# Substitutions in a minibinder against hemerythrin

The target is hemerythrin from Anaerolineaceae.

Target sequence: MSLIKWEDRYSVKISKFDQQHQQLVNLINQLYEAMKVGKGQVELGKILDELVDYTRRHFSSEEALMLKHAYPQYTQHKESHDRLTQQVMDYKNQYKEGKIGLSVQMMNFLKEWLVNHILDEDKAYTNFFESKGEK

Starting binder sequence: SLRRRILRTFSQMSEDDRDAVFQAIISGGGDGREAARAIRRAADESDPESRRLLRAVADTLERMLDAGVFSEPNDGQEVQDLLAAENAALRAQ

The two are predicted to dock like this:
Amino acid sequence: MSLIKWEDRYSVKISKFDQQHQQLVNLINQLYEAMKVGKGQVELGKILDELVDYTRRHFSSEEALMLKHAYPQYTQHKESHDRLTQQVMDYKNQYKEGKIGLSVQMMNFLKEWLVNHILDEDKAYTNFFESKGEK
Amino acid sequence: SLRRRILRTFSQMSEDDRDAVFQAIISGGGDGREAARAIRRAADESDPESRRLLRAVADTLERMLDAGVFSEPNDGQEVQDLLAAENAALRAQ
Repeated sequence: MSLIKWEDRYSVKISKFDQQHQQLVNLINQLYEAMKVGKGQVELGKILDELVDYTRRHFSSEEALMLKHAYPQYTQHKESHDRLTQQVMDYKNQYKEGKIGLSVQMMNFLKEWLVNHILDEDKAYTNFFESKGEK
Repeated sequence: SLRRRILRTFSQMSEDDRDAVFQAIISGGGDGREAARAIRRAADESDPESRRLLRAVADTLERMLDAGVFSEPNDGQEVQDLLAAENAALRAQ
């Protein structure tokens, strides 16, 4: 069972980024499954660490391609990446400090965070990168 | 009791229907009334047997909320914790 089911409409038409988006979906779904069965704090913290690390690497990969081709909306997109990364880091830090548990609110945030970023921002670069020959 | 009723209805569900309840609770953002509405939306999109069970869970949840069973503002979280414990017990069988 999955909280986020990958859909064709999430594709940004770049195989590498689609694979990275699917891995982020997989990490969020791992948190969801752990929440449904009450997994321990150490296991959940490890998955959150992986999510933050992979998010940073994924955003860096997108930003590098944007810089390579001089994507016109790079600055706006990077600002969004920085905000999204900070939001996930804040949840992880509060979780590791014991200030919050894994919660319905956190899972709702993570689901909407990823899906909305893809649909509202990443898809906007699809035609631009295609025109530069990226696939 | 209402607690016993919601757990009994939940345990009668398929794994797919139980998953739909958890996803609905998450979509409610921590609010129990939003969770109940989301469960009803899931029921509307389901086959007749799933619809019946999902509506029964939503109905019972609303009655629990009306009766003041849960602490606010975390009542969606309390519902999640209650059902996750039952889910773990069902999977252990």

All structures and binding outcomes described here are computed predictions rather than measurements.

## D19S+I25V

With D19S+I25V, the binder is expected to bind far less tightly than the starting design, our first baseline. In binder helix 2, D19 rests against target M1 and Y32, hydrogen-bonds to Y32 and forms a salt bridge with K36, while I25 meets target V104. Serine lacks aspartate's charge and reach, and valine is smaller than isoleucine. The variant cannot be placed reliably on the target, and either substitution could be responsible.

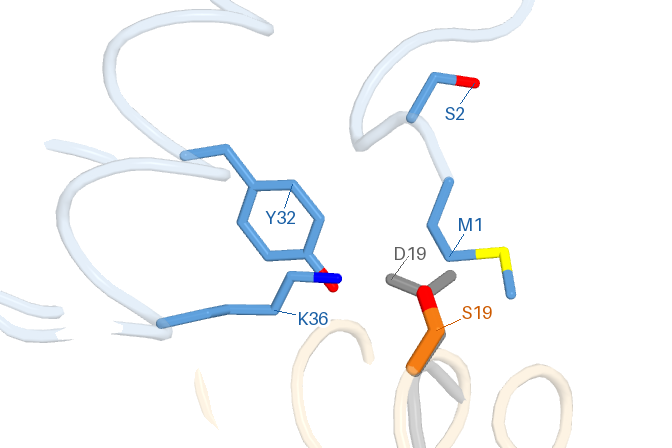
D19S overlaid on the baseline pose near target M1, Y32 and K36, with the old side chain gray, the new one orange and target residues blue. Each close-up shows one of several predicted models, with close polar atoms joined by dashes; some don't hold up in repeat predictions, and the text doesn't count them.

## Q23N+I26L

The Q23N+I26L variant's predicted binding falls far below the baseline's. Binder Q23 hydrogen-bonds to the backbone of target S2 and lies against L3 and Y32. Binder I26 nestles among target L3, Y32, M35, M107 and N108. Asparagine may be too short, or leucine's branching may fit this largely hydrophobic patch poorly, but no dependable structure emerges to test either idea.

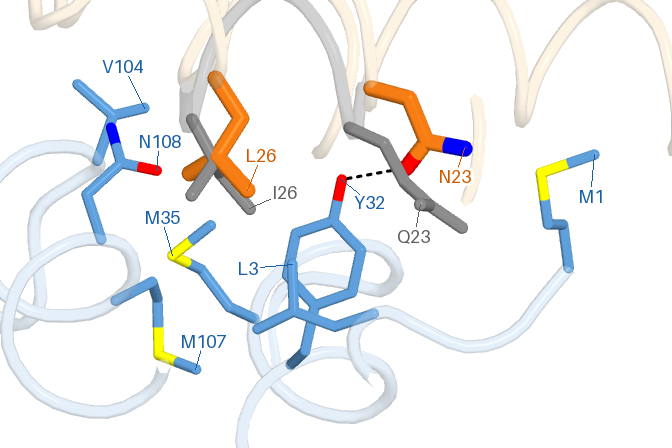
Q23N+I26L near target L3, Y32, M35, M107 and N108.

## R91Y

With R91Y in place, the binder roughly matches the baseline in predicted affinity. In binder helix 5, R91 forms a salt bridge with target E33 and touches V37, but also sits near the positive K36. Tyrosine keeps only the V37 contact, and binder A88 now settles against V37 too. Losing an attraction and a repulsion together may even out. The baseline keeps R91.

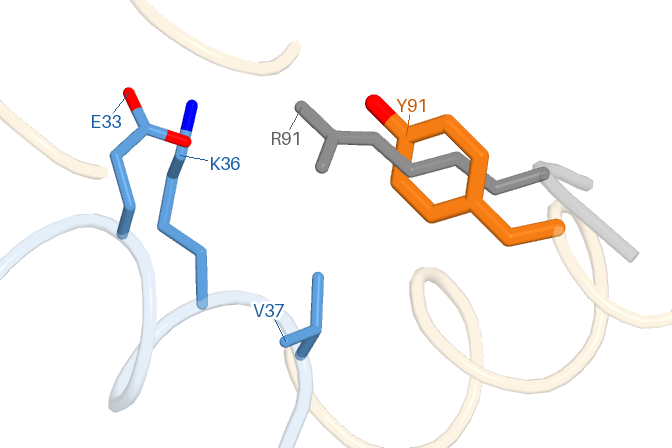
R91Y beside target E33, K36 and V37.

## I26M+Q80S

For I26M+Q80S, the prediction is much weaker binding, with no trustworthy bound arrangement. Flexible methionine replaces the branched I26 at the hydrophobic patch, while serine shortens a binder side chain that lay against target M35 and V104. Either could loosen the packing.

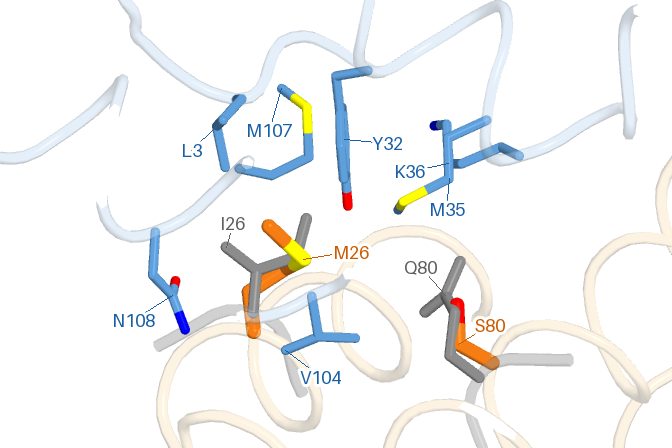
I26M+Q80S among target L3, Y32, M35, V104 and M107.

## D16T+I25V

The predicted outcome for D16T+I25V is essentially no change in affinity. Binder T16 sits against target M1, which aspartate only grazed, and binder A88 gains contact with target V37. Meanwhile, the smaller V25 only brushes target V104. Neither substitution is kept, but tolerance of I25V here points to D19S as the likely problem in the first variant.

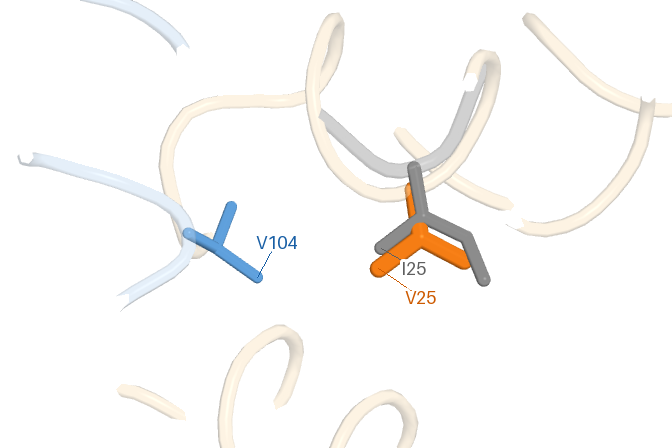
I25V next to target V104.

## I25M+G76A

Following I25M+G76A, the binder is predicted to hold the target about as tightly as the baseline. Binder M25 makes only glancing contact with target V104, and A76 loses glycine's marginal contact with it. Binder A88 again meets target V37. Close packing from position 25 appears dispensable, and the baseline stays unchanged.

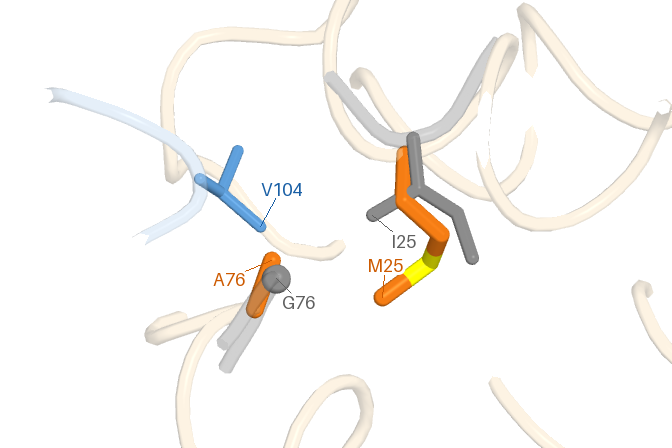
I25M+G76A around target V104.

## A88P

With A88P, the binder is expected to bind less tightly. Binder A88 only skims target V37 in the baseline, yet with proline both this contact and the one from binder R91 to V37 disappear. Proline cannot donate a backbone hydrogen bond, so it may distort helix 5 and shift the next turn.

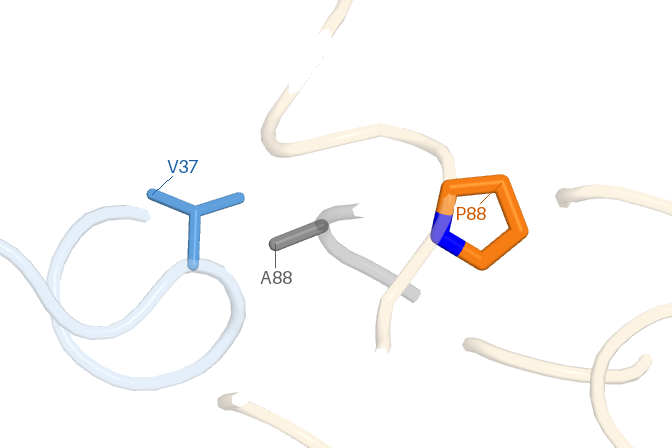
A88P beside target V37.

## S27L+Q80F

The S27L+Q80F variant's predicted binding outperforms the baseline's, and both substitutions carry forward. Binder F80 lies against target M35 and V104, as glutamine did, but an aromatic ring plausibly suits these nonpolar partners better than a polar amide. Binder position 27 remains peripheral: serine grazed target N108, and leucine grazes N108 and K111.

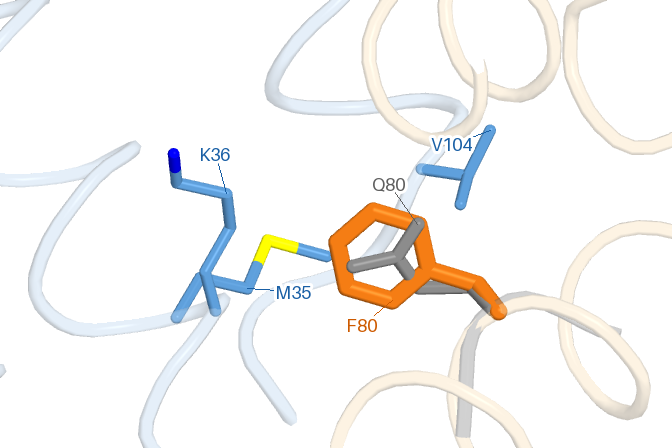
Q80F with target M35, K36 and V104.

## L27A

With L27A in place, the binder is predicted to roughly match the new baseline. Alanine retains a faint contact with target N108 and loses the one with K111. Leucine's bulk thus seems unnecessary, which suggests that Q80F supplied the preceding gain. L27 stays in the baseline.

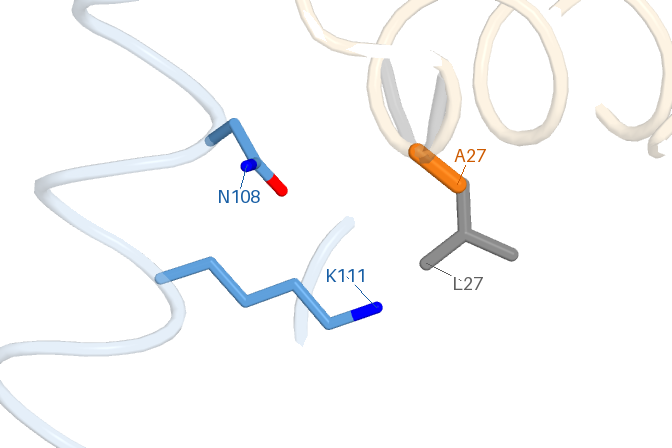
L27A near target N108 and K111.

## Q77D

For Q77D, the prediction is better binding, and this variant becomes the baseline. In binder helix 5, Q77 contacts target S103 and V104 and hydrogen-bonds to the V104 backbone. Aspartate keeps the S103 contact and the hydrogen bond but gives up packing against V104.

No added contact explains the gain. However, target V104 lies where a loop enters a helix, and exposed backbone NH groups at such sites often favor a negatively charged acceptor. Aspartate may therefore make a better version of the same bond.

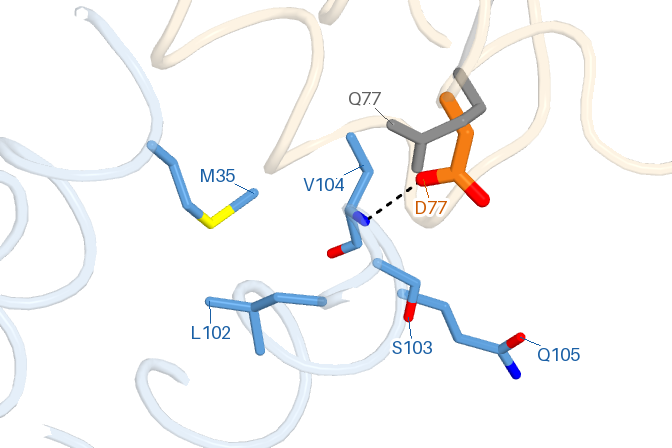
Q77D beside target S103, V104 and Q105.

## F22D

The predicted outcome for F22D is a large loss of affinity. The ring of F22, in binder helix 2, rests against target Y32 and K36. Aspartate could in principle pair with that lysine, but the variant finds no convincing position on the target. The site probably needs a broad nonpolar surface against the tyrosine ring and the lysine's hydrocarbon stem.

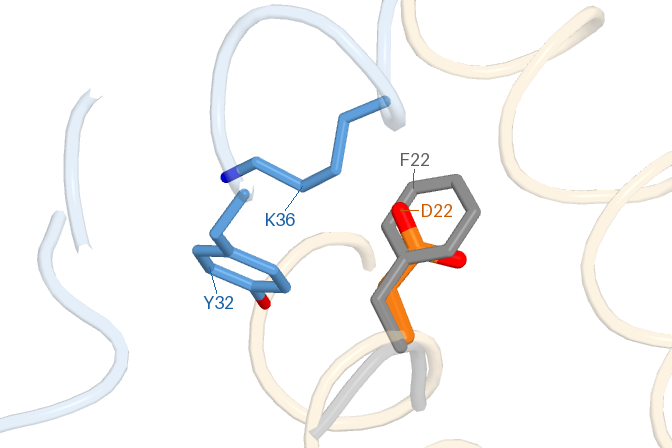
F22D overlaid on the baseline pose beside target Y32 and K36.

## D19G

Following D19G, the binder is predicted to bind far less tightly. Glycine loses the salt bridge to target K36 and the hydrogen bonding from this position to Y32, and scarcely reaches M1 or Y32. Binder Q23 also stops packing against target L3 and Y32.

Target Y32 gains a backbone hydrogen bond with binder Q23 and contact with F80, but these evidently do not compensate. This single substitution suggests that D19 anchors its part of the interface, despite lying near the like-charged target E33.

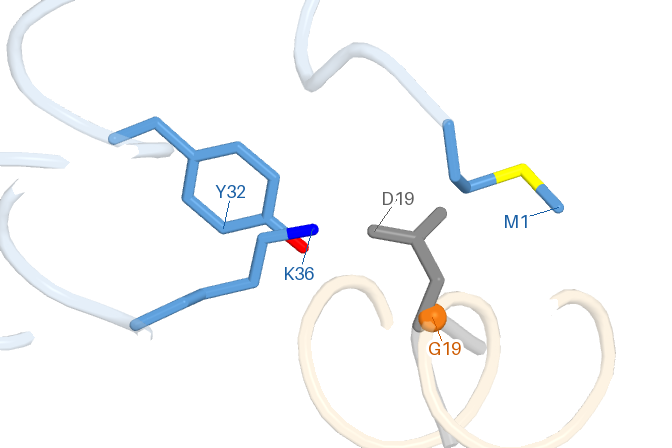
D19G with target M1, Y32 and K36.

## N87F

With N87F, the binder is expected to bind less tightly. In binder helix 5, N87 hydrogen-bonds to the backbone of target K36. Phenylalanine replaces that bond with packing against K36 and V37. Nearby, binder A88 loses the contact it now has with target V37, and R91 loses both its salt bridge to target E33 and its proximity to K36. The ring may crowd its neighbors while removing a useful polar link.

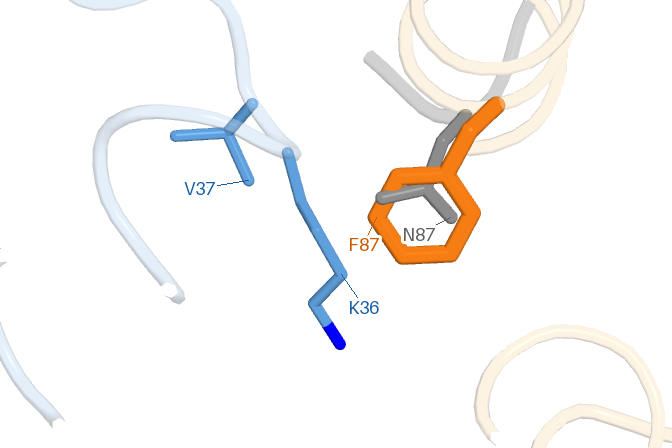
N87F beside target K36 and V37.

## D19W+A88Y

The D19W+A88Y variant's modelled binding falls far short of the baseline's, and its placement is uncertain. Tryptophan removes the charge that paired with target K36, while tyrosine adds bulk where binder A88 met target V37. Given D19G, losing aspartate could be enough, although A88Y may contribute.

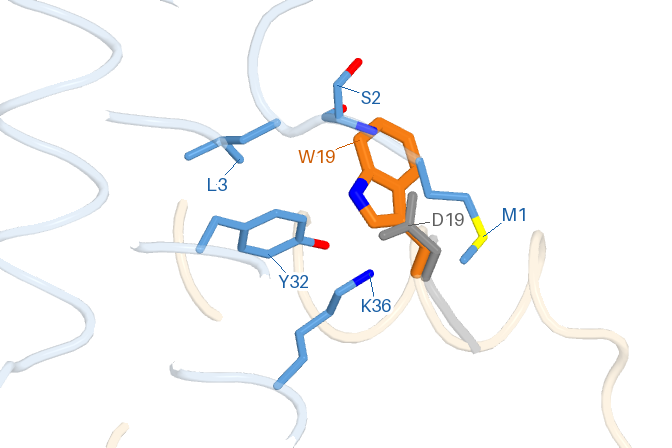
D19W overlaid on the baseline pose near target M1, L3, Y32 and K36.

## D19S+I25V on the current baseline

With D19S+I25V in place, the binder again greatly underperforms the baseline in predicted affinity. This time the contacts can be examined. Binder S19 only grazes target M1 and Y32, without aspartate's polar bonds, and V25 hardly reaches target V104. Binder Q23 loses its packing against target L3 and Y32, and N87 its bond to the target K36 backbone. The substitutions carried forward do not rescue this pair.

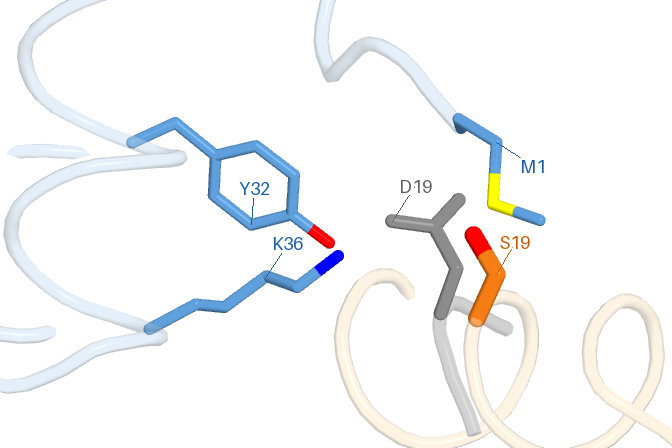
D19S near target M1, Y32 and K36.

## D19E+Q23N

For D19E+Q23N, the prediction is much worse binding. Binder E19 retains contact with target M1 and the K36 salt bridge, but no longer engages Y32. Binder N23 hydrogen-bonds to target Y32 instead of S2 and loses glutamine's packing. Binder F22 trades its packing against Y32 for a backbone hydrogen bond, while F80 gains contact with that tyrosine. Keeping the charge is insufficient here, perhaps because side-chain length sets the fit around Y32, though the two substitutions cannot be separated.

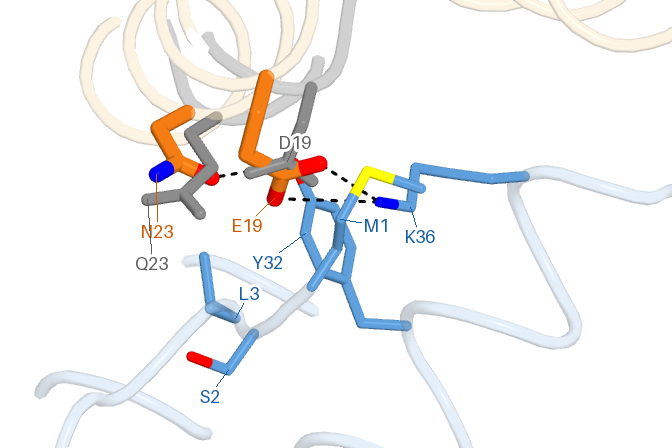
D19E+Q23N among target M1, S2, L3, Y32 and K36.

## E15Q+D19N

The predicted outcome for E15Q+D19N is a large drop in affinity. Binder position 15 has no lasting target contact before or after. Binder N19 still touches target M1 and hydrogen-bonds to Y32, but it no longer packs against Y32, and a hydrogen bond replaces the K36 salt bridge. Binder Q23 loses its packing against target L3 and Y32, as does A88 against target V37. Since asparagine closely resembles aspartate in shape, the missing charge at 19 is the likeliest cause, although E15Q is not tested alone.

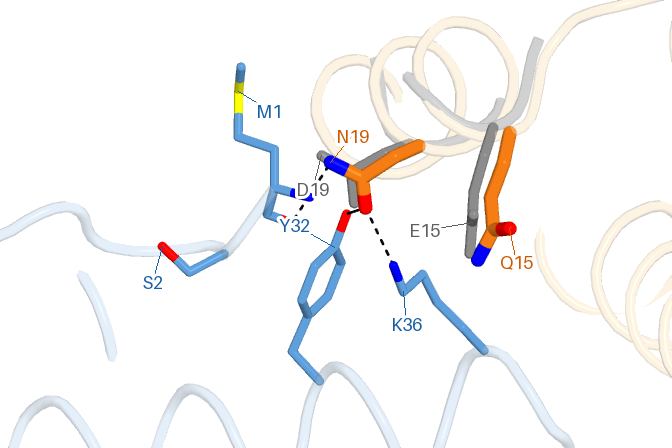
E15Q+D19N with target M1, S2, Y32 and K36.

## The final design and what the target favors

The best design carries S27L+Q77D+Q80F and is predicted to bind far better than the start, with a confidently modelled interface.

Final binder sequence: SLRRRILRTFSQMSEDDRDAVFQAIILGGGDGREAARAIRRAADESDPESRRLLRAVADTLERMLDAGVFSEPNDGDEVFDLLAAENAALRAQ

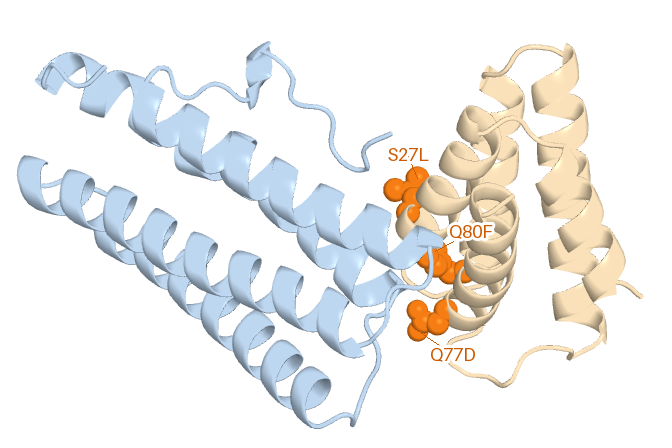
The final complex, with the target pale blue, the binder pale orange and the side chains that differ from the start as orange spheres.

On binder helix 2, the predictions favor aspartate at 19, joining target Y32 and K36, and a nonpolar ring at 22 against the same residues. They also support keeping Q23 to reach the target S2 backbone and I26 to fill the hydrophobic patch, although those positions are only changed in pairs.

On binder helix 5, they favor aspartate at 77 for the target V104 backbone, probably phenylalanine at 80 against target M35 and V104, and hydrogen-bonding asparagine at 87. Binder positions 16, 25, 27, 76 and 91 appear more forgiving.

The predictions argue against proline at 88, a bulky ring at 87 and a small charged residue at 22. Most consistently, they argue against replacing D19: every variant that does so is expected to bind far worse, even when the replacement is a close chemical relative.